# A minibinder against a plasmid stabilization protein

The target, a plasmid stabilization protein from Alphaproteobacteria: MAARQSKAQKETVSRVMHEFKHGELERGHGGKVKNPKQAIAIALSEAGASNQQSPKKNREKLKETKRKERTGRTAQARKEGGGGSTREELYRQAQKAQIPGRSRMDKAALQKALREHHS

The starting minibinder, 66 residues long: QSRAELIEALYKVYPFAEEVVKKNPRNSDEVYELFGEAAVEVMENPEGSRDTIRRLVKKLERVARR

A model of the two together, with the target as the first chain:
């Protein structure tokens, strides 16, 4: 039971290290991550496993990361063409982000808007 | 133990994990899951990080022997 959050964290670290190995892990302004120490730091940060953040901040970070994984905001999901989220899921994300015009957007438009909102 | 020290400890094991994957790429998922488990564990329990890292190395050695 105490390990449920740990399982989600392990999955995120595994994904990030996979992305790093395949040359798919990027920094915020482009540029591939080539330093494994940086890749490990990114993986731990995305998994909400920082020992310098409160447990609450760590949980919020993990929740954000899992939302990105579900909405196709990861490098792997971008290669697969949007990650498999439904339009309904993307619309709920756009509502939370208060994206204007979201009711007129199809799935592809919502994916694009969410990517641009988070950049 | 600081976050930087724990990351450095994981970094020292990472080349071995890569070598295990290179030797048999079919083990890639298992190797990265083992590494991820240890990474989370050392950040959640820094006082036990030496033991966690030691266990990771042993698990990677077992995978490498297959």
């Amino acid at each position: 039971m105490a390990a449920r959050q740990s399982k989600a964290q392990k999955e995120t670290v595994s994904r990030v290290m996979h992305e790093f190995k395949h040359g798919e892990l990027e920094r915020g302004h482009g540029g591939k991550v080539k330093n494994p120490k940086q890749a490990i730091a990114i993986a731990l940060s995305e998994a909400g496993a920082s020992n310098q953040q409160s447990p609450k901040k760590n949980r919020e970070k993990l929740k954000e990361t899992k939302r990105k994984e579900r909405t196709g905001r990861t490098a792997q999901a971008r290669k697969e063409g949007g990650g498999g989220s439904t339009r309904e899921e993307l619309y709920r994300q756009a509502q939370k982000a208060q994206i204007p015009g979201r009711s007129r957007m199809d799935k592809a438009a919502l994916q694009k808007a969410l990517r641009e909102h988070h950049s | 133990q600081s976050r930087a020290e724990l990351i450095e400890a994981l970094y020292k094991v990472y080349p071995f994990a890569e070598e295990v994957v290179k030797k048999n790429p079919r083990n890639s998922d298992e190797v990265y899951e083992l590494f991820g488990e240890a990474a989370v564990e050392v950040m959640e329990n820094p006082e036990g990080s030496r033991d966690t890292i030691r266990r990771l190395v042993k698990k990677l050695e077992r995978v490498a022997r297959r």

The site spans two helical stretches of the target and the loop that follows them. Target M17, F20, I40 and L44 offer nonpolar surface, bordered by K10, K21 and K37, while loop residues S50, N51 and Q52 offer hydrogen-bond partners. The binder meets this surface with helices 1 and 2. All structures and outcomes here are computed rather than measured, and real binding may differ.

## Helix 2 and the target loop

The first design carries G36Q, and predicted binding is reduced. Binder G36, in helix 2, lies just within reach of target K10 and V13, and with glutamine there the binder cannot be placed reliably. There may be little room for a side chain.

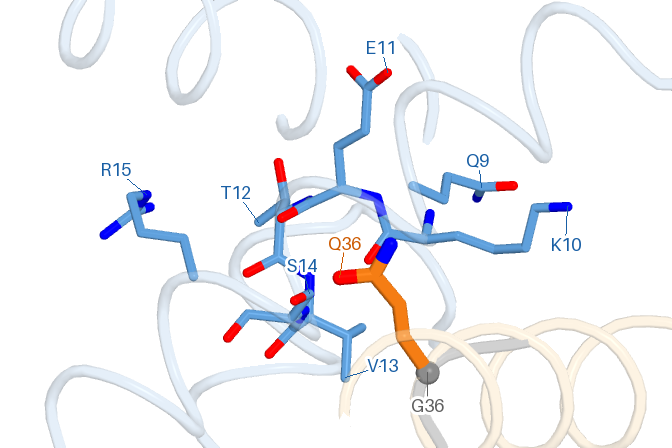
G36Q overlaid on the earlier pose, with the old residue gray, the new one orange and target residues, including K10 and V13, blue. Only one of the repeated predictions is pictured each time, with dashes for its possible hydrogen bonds; the discussion ignores those that don't recur across predictions.

With R3E/Y11H in helix 1, predicted affinity increases, and this design becomes the running best. Binder R3 hydrogen-bonds to the backbone of target A41, whereas E3 bonds to target S50 and the backbone of N51 and Q52. Binder H11 keeps the tyrosine's contacts with target P36 and K37, and binder F35 gains target M17. A carboxylate suits a loop of hydrogen-bond donors, so E3 is a plausible cause, though neither mutation is tested alone.

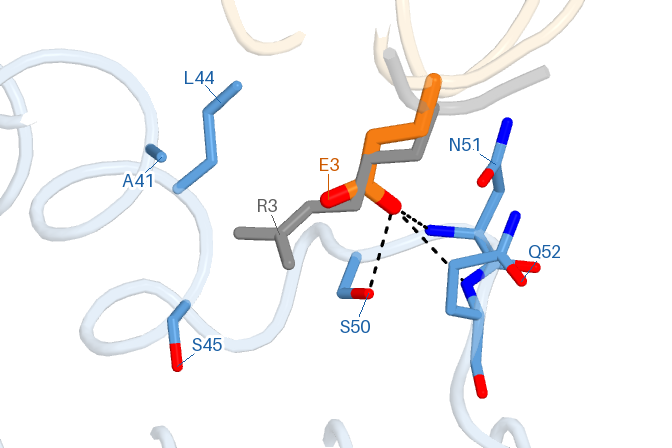
R3E beside target A41, S50, N51 and Q52.

E44Q leaves predicted binding essentially unchanged and is not kept. In the running best, E44 only grazes target S6 and Q9, while glutamine hydrogen-bonds to both. Such bonds may do little more than replace bonds to water.

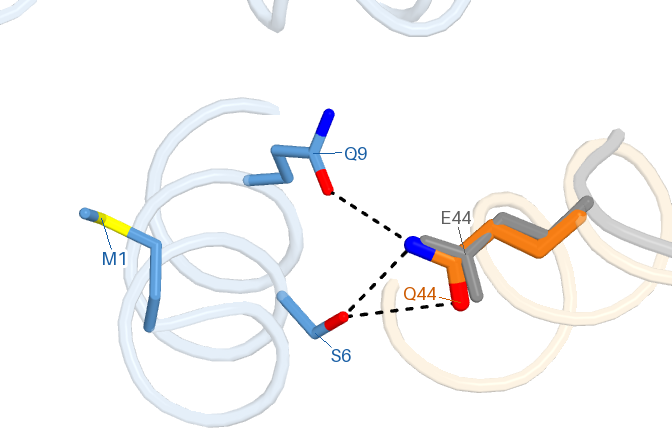
E44Q with target S6 and Q9.

## The nonpolar patch and its borders

Y14V/M43E makes the modelled interaction much weaker. Binder Y14 rests against target M17, F20 and P36, and binder M43 against target L44, S50 and N51. The mutant has no dependable placement, perhaps because it both shrinks one nonpolar contact and puts a charge into another.

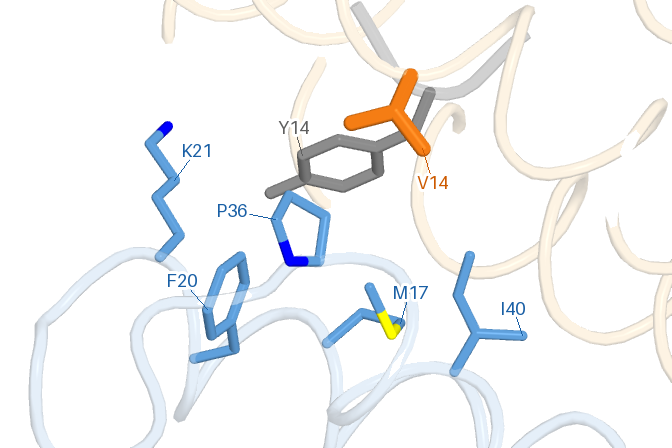
Y14V superimposed on the earlier pose, near target M17, F20 and P36.

Predicted affinity falls sharply with E3N/H11Q/Y14T. The mutations replace the binder's partners for the target loop, for target P36 and K37, and for the patch around target M17. The resulting complex is too uncertain to show which change matters most.

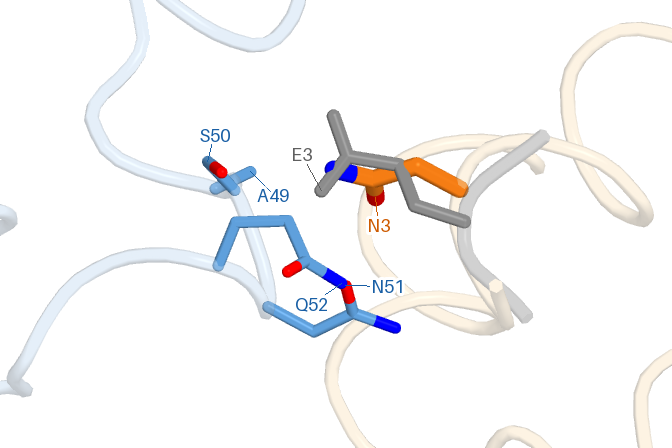
E3N on the earlier pose, beside target S50, N51 and Q52.

For E8A/E18F/E44R, predicted binding is greatly reduced. Alanine cannot keep binder E8's salt bridge to target K37. Binder E18, against target K21, and E44, near target S6 and Q9, also lose their negative charge. That may suit a lysine-rich site poorly, but the new contacts cannot be assigned.

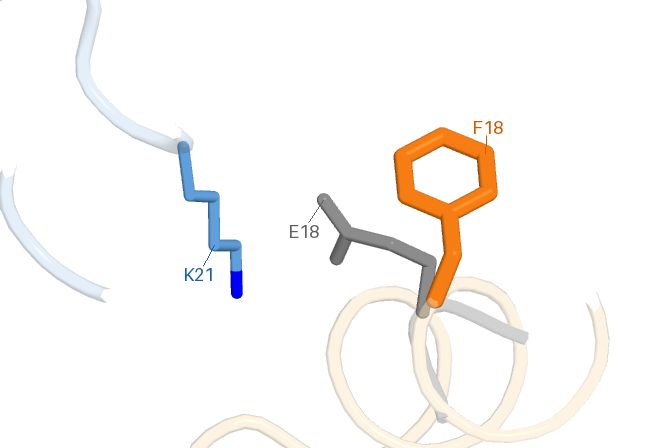
E18F overlaid on the earlier pose, next to target K21.

F35A/E44D weakens the modelled interaction severely. Binder F35 spans target M17 and I40, while binder E44 has only marginal contacts. No clear binding mode emerges, and loss of the aromatic ring seems the likelier cause.

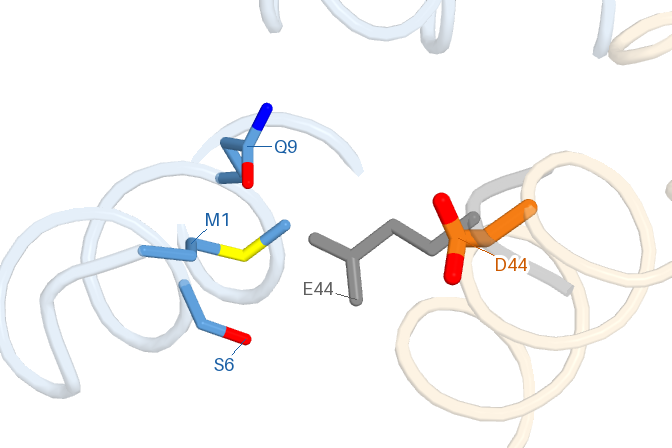
E44D placed on the earlier pose, near target S6 and Q9.

G36D/E37Q/V40W brings a large decrease in predicted affinity. Binder E37 and V40 both touch target K10, with V40 also meeting target Q9. The mutant's position is unresolved; enlarging both binder G36 and V40 may crowd the facing helices apart.

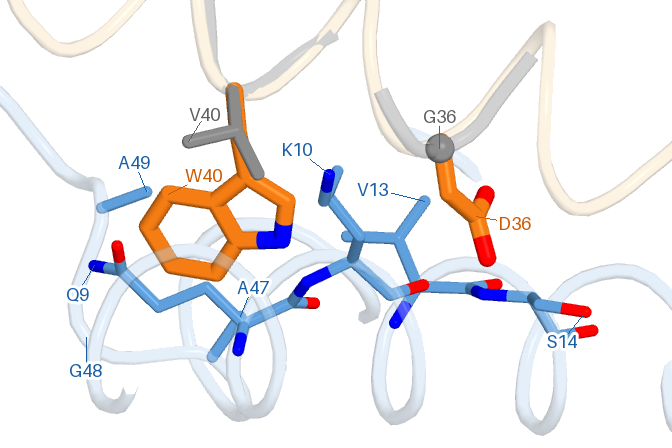
V40W and G36D superimposed on the earlier pose, with target Q9, K10 and V13.

With L10W/Y32Q, predicted binding drops steeply. Binder L10 sits against target I40, and binder Y32 covers target S14, M17, H18 and K21. Tryptophan may be too large for the first spot and glutamine too small for the second, although no trustworthy arrangement is available to check this.

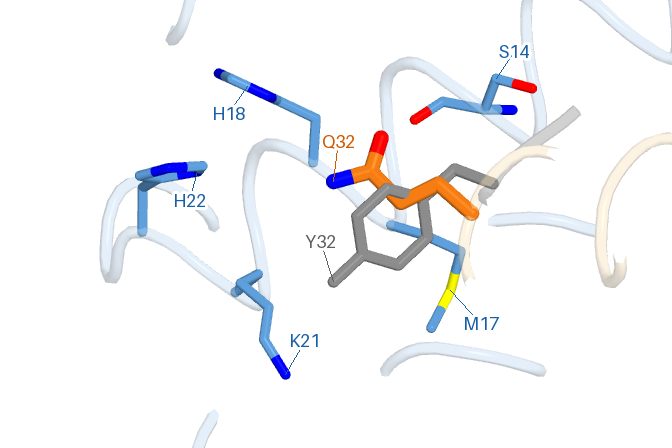
Y32Q among target S14, M17, H18 and K21.

The modelled interaction gets weaker with D29N/F35L. Binder residue 29 stays at the fringe of target H18, but L35 holds neither of the phenylalanine's contacts with target M17 and I40. Binder M43 also loses target N51. Together with the alanine design, this suggests that position 35 needs the ring's reach.

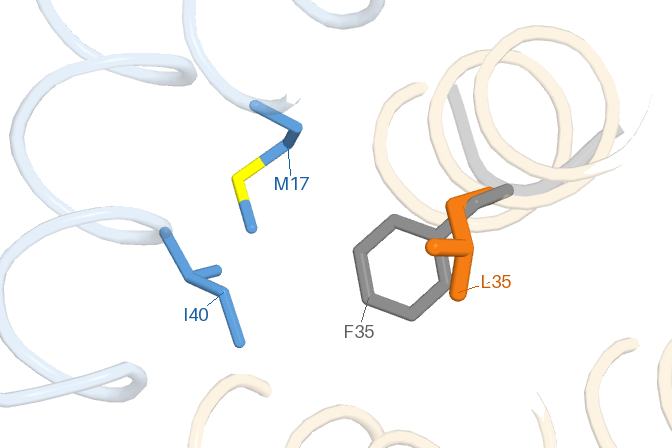
F35L with target M17 and I40.

## Helix 1 and the rim

Y14L/S28E/E44R improves predicted binding, and all three mutations are carried forward. Binder L14 retains target M17 but gives up F20 and P36. Where binder S28 skims target H18, E28 lies against it and hydrogen-bonds to target H22, while binder R44 bonds to target S6. The new polar contacts may outweigh the lost packing, but the individual contributions are unknown.

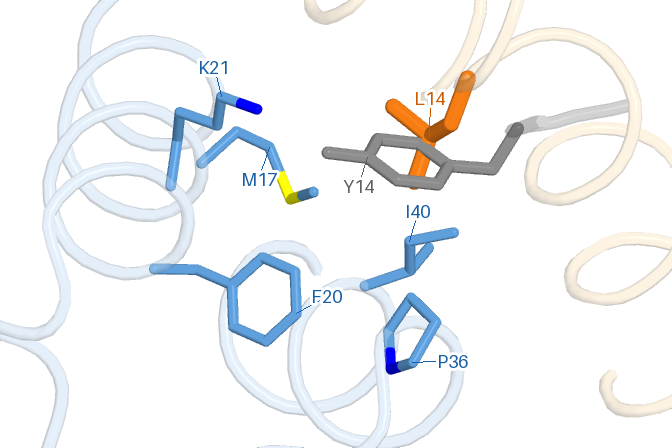
Y14L beside target M17, F20 and P36.

E8F/L14A lowers predicted affinity greatly. Phenylalanine cannot form the salt bridge to target K37, and alanine offers target M17 much less surface than leucine. Either loss could explain why the binder finds no settled position.

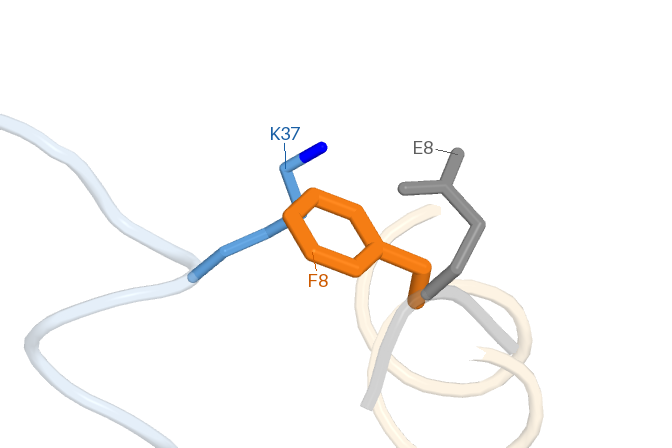
E8F overlaid on the earlier pose, by target K37.

I7M alone makes the modelled interaction much weaker. Binder I7 nestles among target K37, I40, A41 and L44, and methionine keeps all but K37. Nearby, binder E3 trades its hydrogen bond to target S50 for one to Q52, and binder M43 loses target S50 and N51. Branched isoleucine may seat the helix in a way that supports these loop contacts.

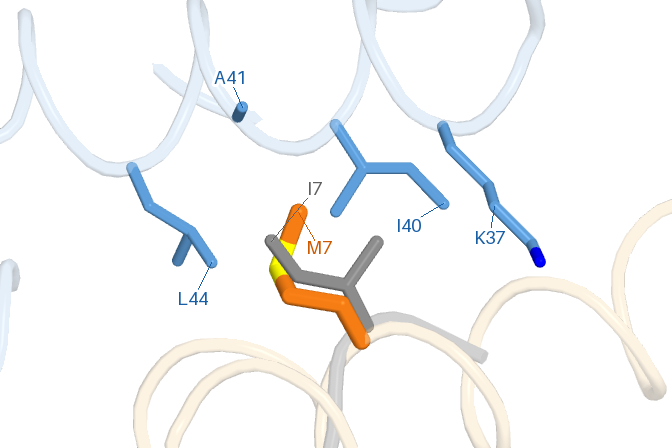
I7M among target K37, I40, A41 and L44.

Predicted affinity increases with E18Y, which joins the running best. Binder E18 now scarcely reaches target K21, whereas tyrosine lies against it. The ring probably gives the lysine's hydrocarbon stem a broader surface to rest on.

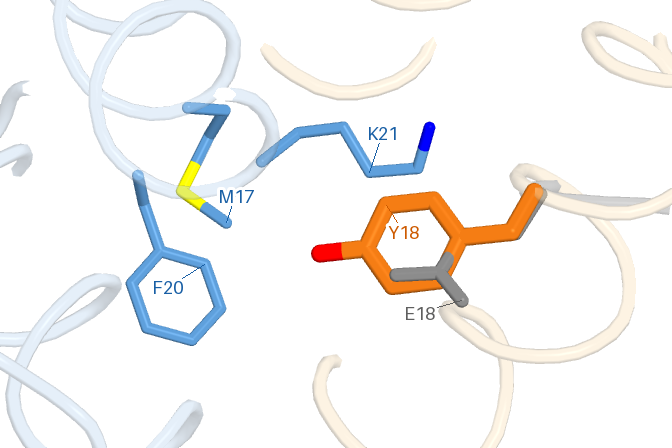
E18Y with target M17, F20 and K21.

## Along both binder helices

E33L/V40I strengthens the modelled interaction and gives a new running best. Binder E33 only brushes target S14, while L33 contacts target K10, E11 and S14. Binder I40 keeps the valine's contact with target Q9 and adds V13. Fuller nonpolar packing likely explains the pair's gain, even though binder E37 loses target K10.

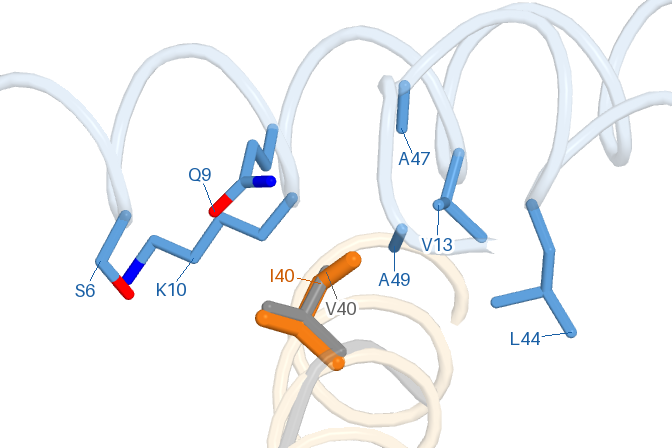
V40I near target Q9, K10 and V13.

Predicted binding is about the same with H11A/Y18E, so the running best stands. Binder A11 loses the histidine's close contact with target P36 and K37, and binder E18 largely lets go of target K21. The contacts do not explain this tolerance, especially given the earlier gain from E18Y.

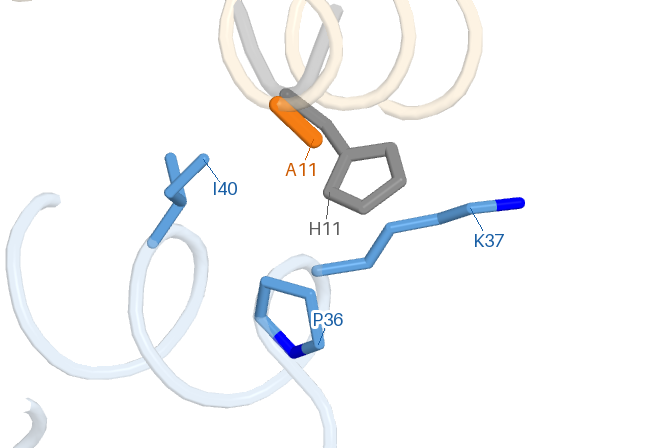
H11A beside target P36, K37 and I40.

With L33T/I40S, predicted affinity decreases sharply. Binder T33 retains only target K10, and binder S40 makes just glancing contacts, including with target Q9 and V13. Binder E3 and E37 pick up contacts, and M43 shifts from target S50 to A49, but these apparently cannot make up for the lost nonpolar bulk.

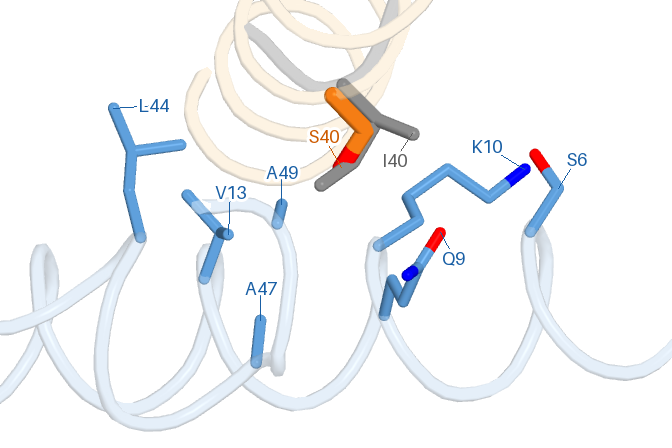
I40S with target Q9, K10, V13 and L44.

## The whole interface

The best design overall carries R3E/Y11H/Y14L/E18Y/S28E/E33L/V40I/E44R. Its predicted binding is greatly improved over the start, and its interface is modelled with confidence.

Its sequence: QSEAELIEALHKVLPFAYEVVKKNPRNEDEVYLLFGEAAIEVMRNPEGSRDTIRRLVKKLERVARR

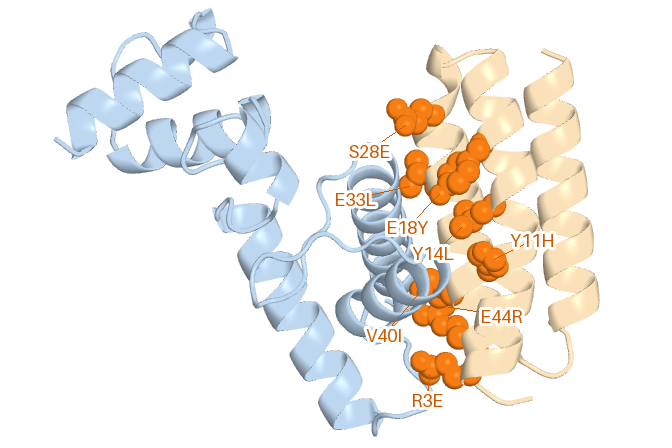
The final complex, with the target pale blue, the binder pale orange and side chains that differ from the start as orange spheres.

The predictions favor a closely fitted nonpolar center: binder I7, L10, F35 and M43 against target I40 and L44, with binder L14 and F35 covering target M17. Along the target's first helical stretch they favor aliphatic side chains at binder positions 33 and 40, alongside the retained Y32. Tyrosine at binder position 18 helps against target K21, though its benefit may depend on context.

Around that center, the favored designs pair binder glutamates with the target: E3 with the S50 loop, E8 with K37 and E28 with H22. Binder positions 11 and 44 appear more tolerant. The clearest things to avoid are methionine at position 7 and glutamine in place of G36, each tested alone. Combined mutations also argue, less directly, against small side chains at 14 and 35, small polar ones at 33 and 40, tryptophan at 10 or 40, and loss of the E8 salt bridge.